Nanobody substitutions against a Streptomyces helix-turn-helix domain-containing protein

Target sequence, possibly one domain of the full protein: MSGGEERGDDMIEALNAAMSGVQDSDLPAPADRARIRKASGLNQDAFGKILKVSRLSISMWEQGKTEPSGHNRQEYIKALRHIADVRGIPWTLTDH

Starting nanobody (VHH) sequence: EVQLVESGGGLVRAGGSLRLSCAASLRTFWIFIRRVGWFRQDPGKEREFVAAILASNGRTSYPDSVKGRFTISKDNARNAVYLQMNNLKPEDTAVYYCAVDSLFSSLGDQYAYWGQGTQVTVSS

Co-folded model of the target and the binder:
């Protein structure tokens, strides 16, 4: 147990989210990543500067050719979720 | 890199007013801002907190040295933050900086983005 973890509710909440949906707290599909970024008004270069990654990294993630890992993944999810929440944009598109 | 740009500084007589502006080079960067602050620094002195505004609810904070004379405000439509400085005194002379605390700031580093500063000089 880490000495700073006093919020068991946070752990339970994360587990419940993971068990209730396949993409609730994880990355959306590559096309949805691009759609959400575009809704922010940021191009790939600008978005990369904010996340401290290269434009190429953003491009590759949006094409599904690579996946972010570690800290970069956490920050990327946080940014996309924030954009979606502030702009009222669906995390995934219903497509049929 | 995202840049902050201050403007509106200059020379003014004691008792006068100035309005400083802070804008970001990427207008949509403001979507990630949690807090905007103004700071000032004279040569050879420590940087002093002047004002802050929370993006979420517009709550403001000021030290006693400027309370009642300075007002920070945010214009969401223009993606800009202002510092209205009234009843200026010679001791307000300093370089004024805007700084932002963003969603991506690390713990212990509350203001990761800083402008280059604008000079305010108050003559007696």
């Amino acid at each position: 147990m880490s000495g700073g973890e006093e919020r068991g509710d946070d752990m339970i909440e994360a587990l419940n989210a993971a068990m209730s949906g396949v993409q609730d707290s994880d990355l959306p599909a590559p096309a949805d990543r691009a759609r959400i970024r575009k809704a922010s008004g940021l191009n790939q270069d600008a978005f990369g500067k904010i996340l401290k990654v290269s434009r190429l990294s953003i491009s590759m993630w949006e094409q599904g050719k690579t996946e972010p890992s570690g800290h970069n993944r956490q920050e990327y999810i946080k940014a996309l979720r924030h954009i979606a929440d502030v702009r009222g944009i669906p995390w995934t598109l219903t497509d049929h | 890199e995202v840049q902050l740009v201050e403007s509106g500084g200059g020379l003014v007589r004691a008792g006068g007013s100035l309005r400083l502006s802070c804008a970001a080079s990427l207008r949509t960067f403001w979507i990630f801002i949690r807090r905007v602050g103004w700071f000032r620094q004279d040569p050879g002195k420590e940087r002093e907190f002047v004002a802050a505004i929370l993006a979420s609810n517009g709550r403001t904070s000021y030290p006693d040295s400027v309370k009642g004379r300075f007002t920070i405000s945010k214009d969401n439509a223009r993606n800009a933050v202002y510092l209205q400085m009234n009843n200026l005194k010679p001791e307000d002379t300093a370089v004024y900086y805007c700084a932002v605390d963003s969603l991506f700031s690390s713990l212990g580093d509350q203001y990761a983005y800083w402008g280059q500063g604008t000079q305010v000089t108050v003559s007696s």

The site lay mostly on target helices, within the stretches Ser40 to Lys52 and Glu75 to Arg87. There the target combined nonpolar residues, including Leu42, Ala46, Ile50, Leu51, Ala79, Ile83 and Val86, with polar and charged ones such as Lys78 and His82.

Every complex described here was modelled, and every binding outcome was predicted from those models rather than measured. Residues are numbered sequentially along each chain, with no antibody numbering scheme. All substitutions were made in the binder, each round starting from the best design so far, called the working design. At first this was the starting nanobody, which could not be placed reliably on the target.

Round 1. Carrying glutamine in place of Phe32 in CDR1, the binder formed a weaker predicted interaction than the working design. An aromatic ring gave way to a flexible, polar amide. Neither version had a dependable pose, so the loss could not be traced to a contact.

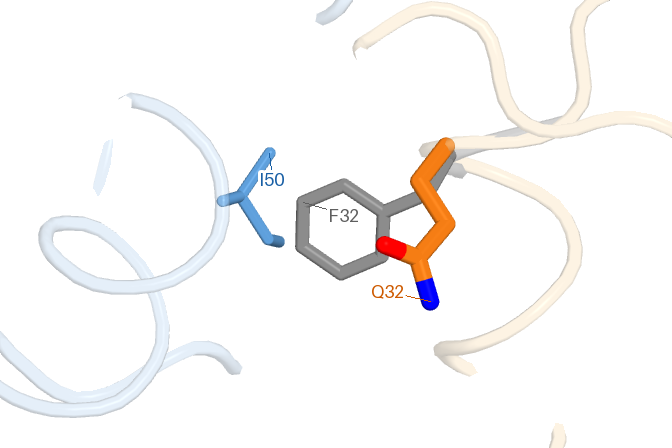
Glutamine in place of Phe32 near target Ile50, with the old binder laid onto the new pose, the old side chain gray, the new one orange and the target's residues blue. These views use one predicted model apiece and draw its polar contacts as dashes; the description keeps to bonds found in a majority of the models.

Round 2. For tyrosine in place of Phe32, the predicted change in binding was a decrease. Tyrosine kept the ring and added only a hydroxyl, a group that is costly to bury without a hydrogen-bond partner. That cost may have mattered, although the binder's placement remained uncertain.

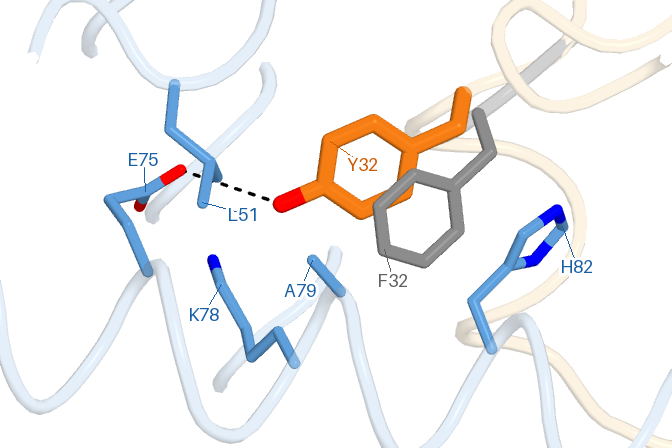
Tyrosine in place of Phe32, overlaid near target Leu51, Glu75, Lys78, Ala79 and His82.

Round 3. The variant with serine in place of Thr28 and tyrosine in place of Phe32 showed a loss in predicted affinity. Serine kept the hydroxyl at CDR1 position 28 while dropping a methyl group. Tyrosine had already been unfavorable alone, and adding serine neither rescued it nor settled the pose.

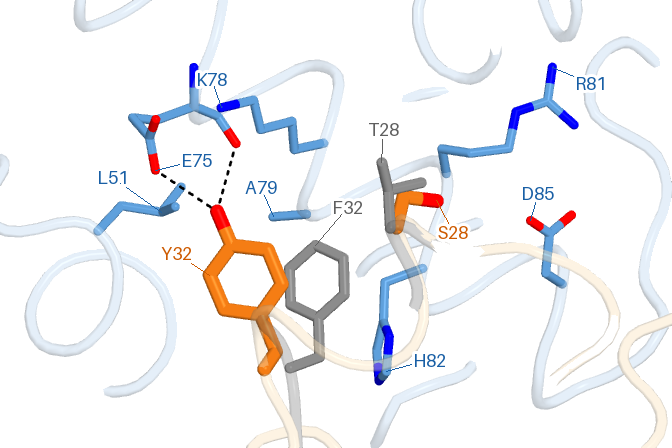
Serine in place of Thr28 and tyrosine in place of Phe32, overlaid near target residues including Leu51, Ala79, Arg81, His82 and Asp85.

Round 4. With isoleucine in place of Phe32, the binder was predicted to engage the target more weakly than the working design. The side chain stayed nonpolar but became smaller and branched. No trustworthy contacts emerged, though the result suggested that hydrophobicity alone was not enough here.

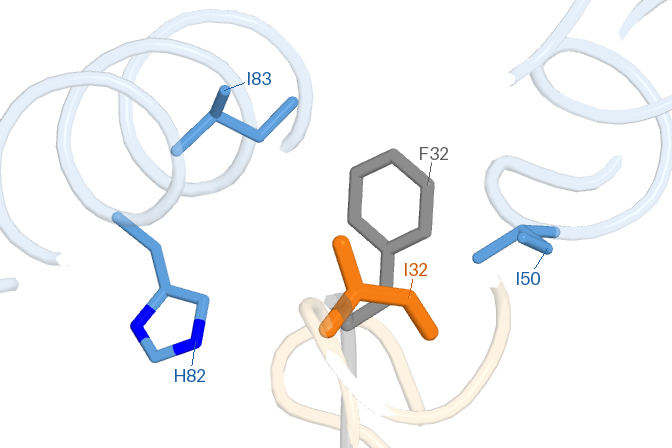
Isoleucine in place of Phe32, overlaid near target Ile50, His82 and Ile83.

Round 5. For valine in place of Phe29 together with glutamate in place of Phe32, computed binding decreased. CDR1 lost two aromatic rings and gained a negative charge. Either the reduced nonpolar surface or the charge could have been responsible, and the unresolved pose did not distinguish them.

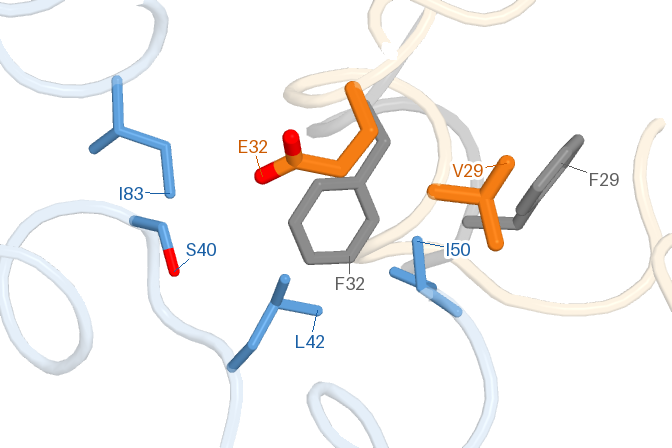
Valine in place of Phe29 and glutamate in place of Phe32, overlaid near target Ser40, Leu42, Ile50 and Ile83.

Round 6. The variant with glycine in place of Leu103 and histidine in place of Tyr113, both in CDR3, lost predicted affinity. Glycine removed a nonpolar side chain and allowed more backbone freedom, while histidine brought a smaller, more polar ring. The complex stayed too uncertain to explain the loss.

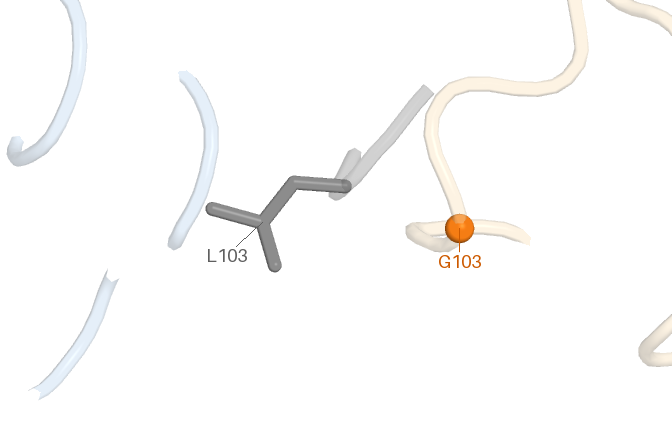
Glycine in place of Leu103, overlaid with no target residue close enough to be drawn.

Round 7. Carrying phenylalanine in place of Ile31 and leucine in place of Phe32, the binder made a weaker modelled interaction than the working design. In effect, the aromatic ring moved one position earlier in CDR1. A ring at 31 apparently could not stand in for one at 32, though there was no firm pose to show why.

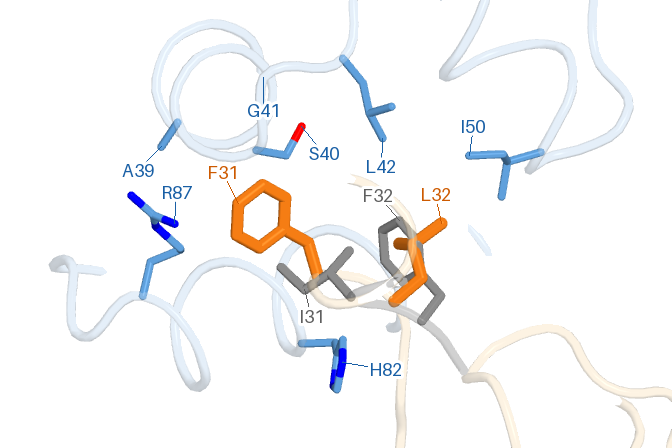
Phenylalanine in place of Ile31 and leucine in place of Phe32, with target residues including Ser40, Leu42, Ile50, His82 and Arg87.

Round 8. For tyrosine in place of Phe29 and valine in place of Phe32, the expected change in binding was a decrease. One CDR1 ring gained a hydroxyl, and the other was exchanged for a short, branched group. Their effects could not be separated, and the binder still lacked a defined position.

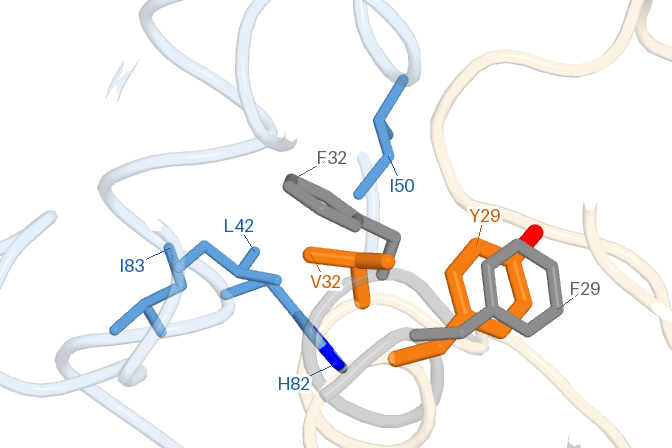
Tyrosine in place of Phe29 and valine in place of Phe32, overlaid near target Leu42, Ile50, His82 and Ile83.

Round 9. The variant with glutamine in place of Ile31 showed essentially no change in predicted affinity, and the substitution was not kept. Position 31 seemed to accept a polar amide more readily than position 32 had. This was weak evidence of tolerance, because neither design in the comparison was placed with confidence.

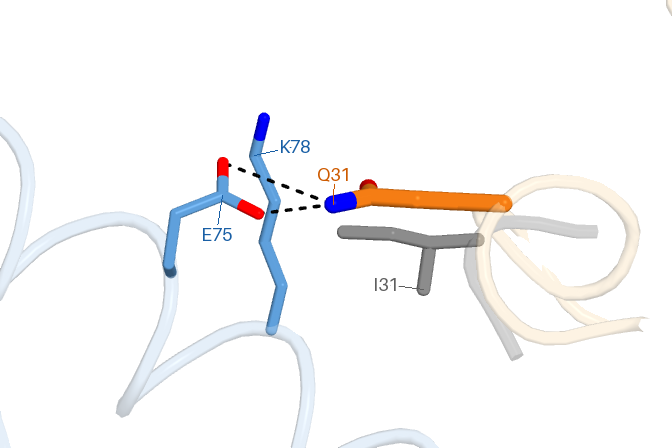
Glutamine in place of Ile31, overlaid near target Glu75 and Lys78.

Round 10. With leucine in place of Phe32 and tyrosine in place of Phe104, the binder's predicted interaction was weaker than that of the working design. CDR1 lost a ring, and a CDR3 ring became more polar. Neither substitution was tested alone, and the ambiguous pose gave no grounds for blaming one over the other.

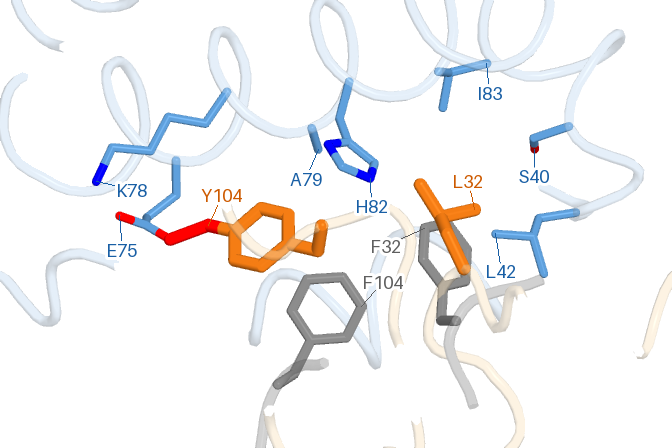
Leucine in place of Phe32 and tyrosine in place of Phe104, with target residues including Leu42, Glu75, Ala79, His82 and Ile83.

Round 11. For tryptophan in place of Phe32, modelled binding decreased. The contacts were again unreliable, but a larger aromatic group had now fared poorly alongside hydroxylated, polar and aliphatic replacements. A reasonable inference was that position 32 preferred a flat, nonpolar ring of phenylalanine's size.

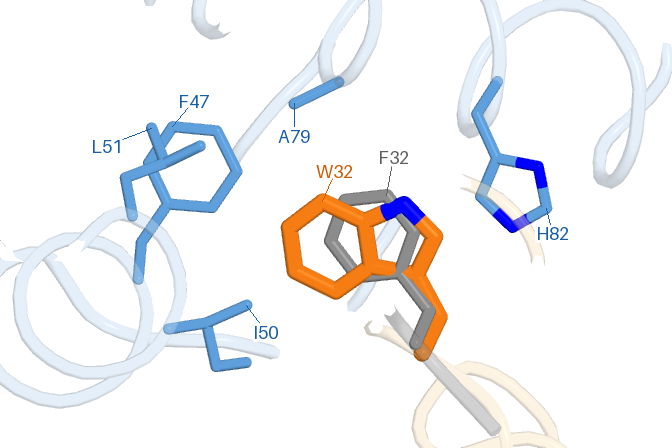
Tryptophan in place of Phe32, overlaid near target Phe47, Ile50, Leu51, Ala79 and His82.

Round 12. The variant with valine in place of Ile31 and leucine in place of Phe32 showed a loss in computed affinity. Both CDR1 side chains stayed hydrophobic but shrank, and the pose remained undetermined. The result fitted a preference for phenylalanine at 32 without isolating the effect of valine.

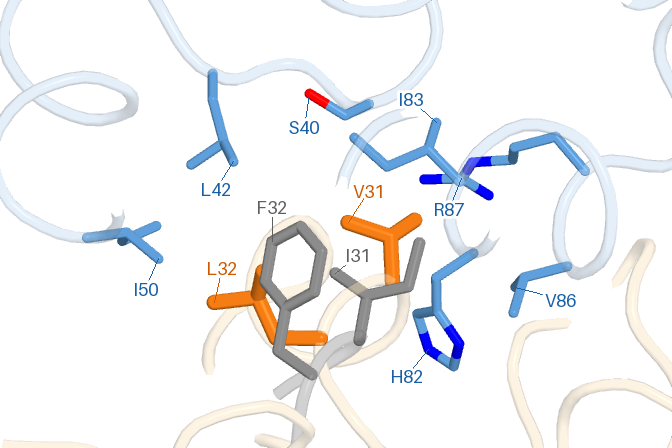
Valine in place of Ile31 and leucine in place of Phe32, with target residues including Leu42, Ile50, His82, Ile83 and Val86.

Round 13. Carrying isoleucine in place of Leu103 in CDR3, the binder formed a far stronger predicted interaction than the working design, and replaced it. The complex now had a well-defined pose, with Ile103 resting against target His82. Leucine and isoleucine are equal in size, but isoleucine branches closer to the backbone and restricts it more. The gain therefore probably came from shape, through a better fit against the target's histidine ring or a steadier CDR3 conformation.

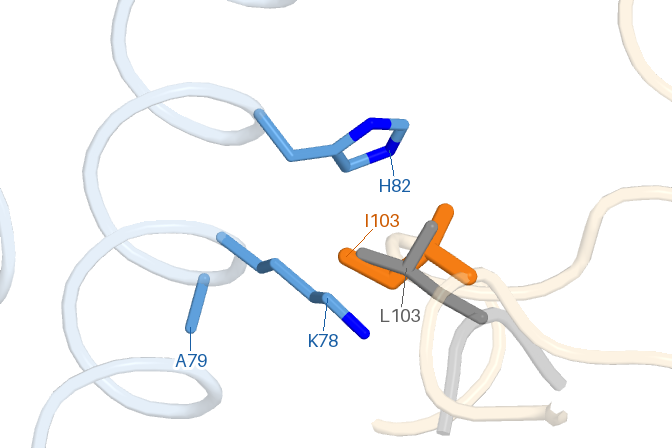
Isoleucine in place of Leu103, with target Lys78, Ala79 and His82.

Round 14. For proline in place of Leu26 in CDR1 and asparagine in place of Arg59 in CDR2, predicted binding increased, and both were carried forward. Pro26 lay against target Ala46 and Ile50, just as leucine had. Its ring may have stiffened the loop while still offering a nonpolar face to that helix. Position 59 lost a positive charge but had no persistent contact with the target before or after. With the contact partners unchanged and the substitutions made together, neither could be given the credit.

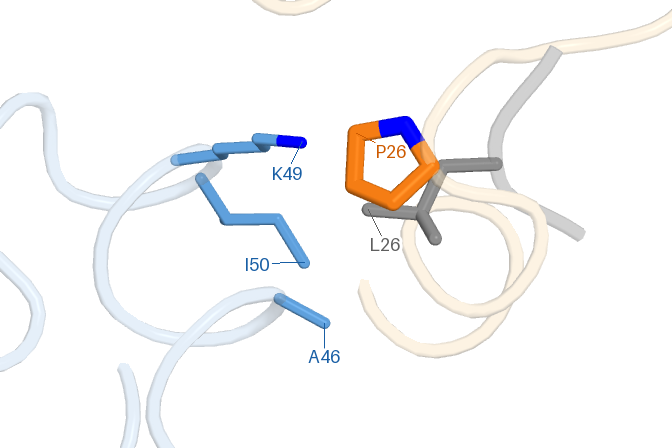
Proline in place of Leu26, with target Ala46, Lys49 and Ile50.

Round 15. The variant with leucine in place of Pro26 and leucine in place of Ile103 showed a large loss in predicted affinity and was dropped. In the working design, Pro26 had met target Ala46 and Ile50, and Ile103 had met target His82. With both leucines restored, the binder could no longer be placed reliably. This variant differed from the start only by Asn59, so that substitution was insufficient by itself to establish the pose.

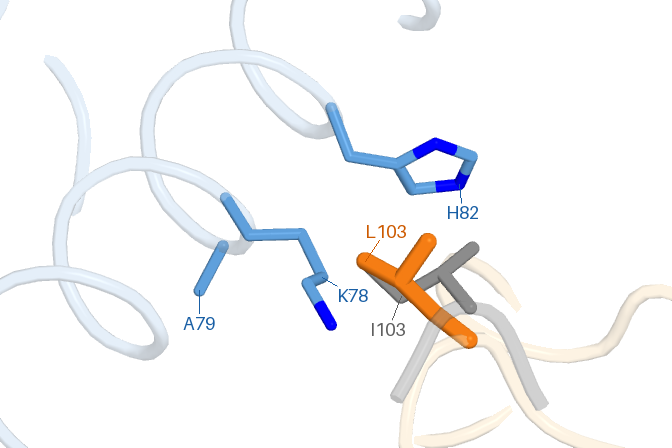
Leucine in place of Ile103, with target Lys78, Ala79 and His82.

Round 16. With isoleucine in place of Phe32 and leucine in place of Ile103, the binder's modelled interaction was far weaker than that of the working design, which stayed as it was. Phe32 had nestled among target Leu42, Ile50, Ala79, His82 and Ile83, bridging both stretches of the site, while Ile103 also touched target His82. The variant lost its defined pose despite retaining Pro26. Both replacements had been the poorer option in earlier single comparisons, so both plausibly contributed. The largely nonpolar surroundings of Phe32 also suggested why changes to its size, shape or polarity had been unfavorable.

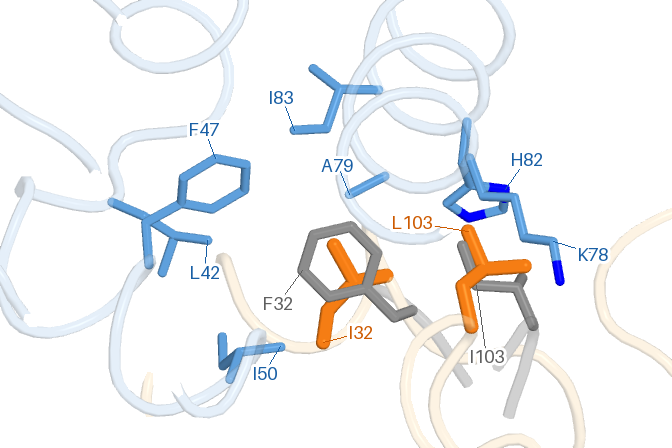
Isoleucine in place of Phe32 and leucine in place of Ile103, with target Leu42, Phe47, Ile50, Lys78, Ala79, His82 and Ile83.

Round 17. For glycine in place of Thr28 in CDR1, the computed change in binding was an increase, and the substitution joined the working design. Threonine had pressed against target Leu42, whereas glycine only grazed target Leu42 and Ile50, so direct packing did not account for the gain. Glycine may have allowed a more comfortable backbone turn, or relieved crowding by a partly polar side chain beside a nonpolar patch. Serine at this position had been tried only alongside Tyr32 and offered no separate test.

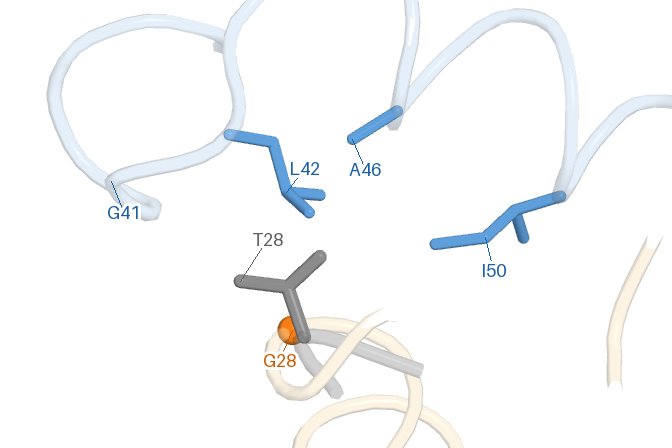
Glycine in place of Thr28, with target Gly41, Leu42, Ala46 and Ile50.

Round 18. The variant with proline in place of Leu107 and aspartate in place of Ala112 gained predicted affinity and became the working design. Neither CDR3 position made lasting contact with the target in either form, leaving the gain unexplained by the interface. Proline might have constrained the loop bearing Ile103 and Phe104, and aspartate added a negative charge that could suit a site containing lysines and arginine. The paired result did not establish either idea.

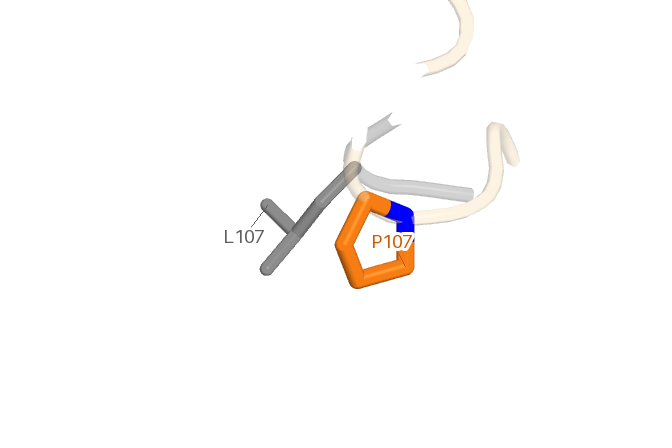
Proline in place of Leu107, with no target residue close enough to be drawn.

Round 19. Carrying methionine in place of Phe29 and histidine in place of Ile103, the binder formed a far weaker predicted interaction than the working design, and neither substitution was kept. Met29 still met target Ile50, but with a flexible chain instead of a broad ring. Ile103 had by now been touching target Lys78 as well as His82, and of these the new histidine reached only His82. A polar, flat imidazole probably matched the hydrocarbon part of the lysine less well than isoleucine did, although the methionine could have shared in the loss.

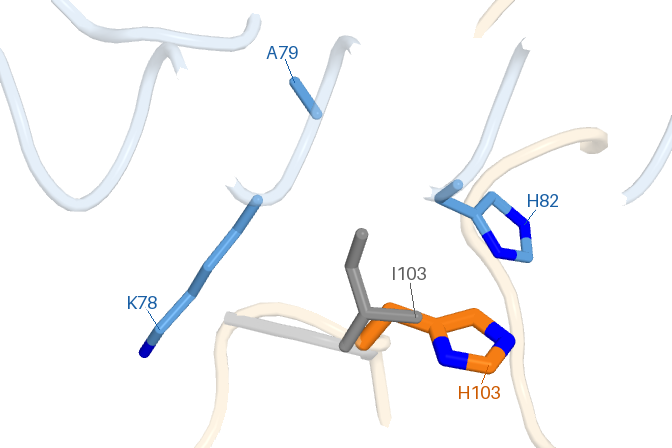
Histidine in place of Ile103, with target Lys78, Ala79 and His82.

The best design overall was the one from round 18, which carried Pro26, Gly28, Asn59, Ile103, Pro107 and Asp112. It was predicted to bind far better than the starting nanobody, and its interface was modelled with confidence.

Final sequence: EVQLVESGGGLVRAGGSLRLSCAASPRGFWIFIRRVGWFRQDPGKEREFVAAILASNGNTSYPDSVKGRFTISKDNARNAVYLQMNNLKPEDTAVYYCAVDSIFSSPGDQYDYWGQGTQVTVSS

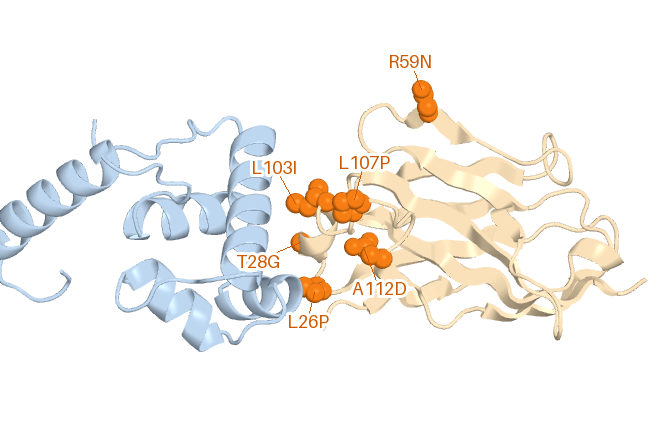
The whole final complex, with the target pale blue, the binder pale orange and the side chains that differ from the start as orange spheres.

The predictions favored a mainly hydrophobic interface built from CDR1 and CDR3, in which side-chain shape mattered greatly. At its center they favored phenylalanine at binder position 32, spanning the target from Leu42 and Ile50 to Ala79, His82 and Ile83, and isoleucine at position 103, against target Lys78 and His82. Around these, binder Phe104 covered target Ile50, Leu51 and Ala79. Binder Ile31 lay against target Ile83 and Val86 and made a backbone hydrogen bond to target His82. The binder's Pro26, Phe29 and framework Val2 all gathered around target Ile50. These surrounding positions were all nonpolar in the best design, though their individual requirements were less well tested.

The predictions also favored glycine at binder position 28, while Pro26 with Asn59 and Pro107 with Asp112 were supported only as pairs. They argued against polar, aliphatic or larger aromatic replacements for Phe32, and against even the closely related leucine at 103. Glycine or histidine at 103 and replacements of Phe29 or Phe104 also appeared only in designs with weaker predicted binding, but always alongside another substitution.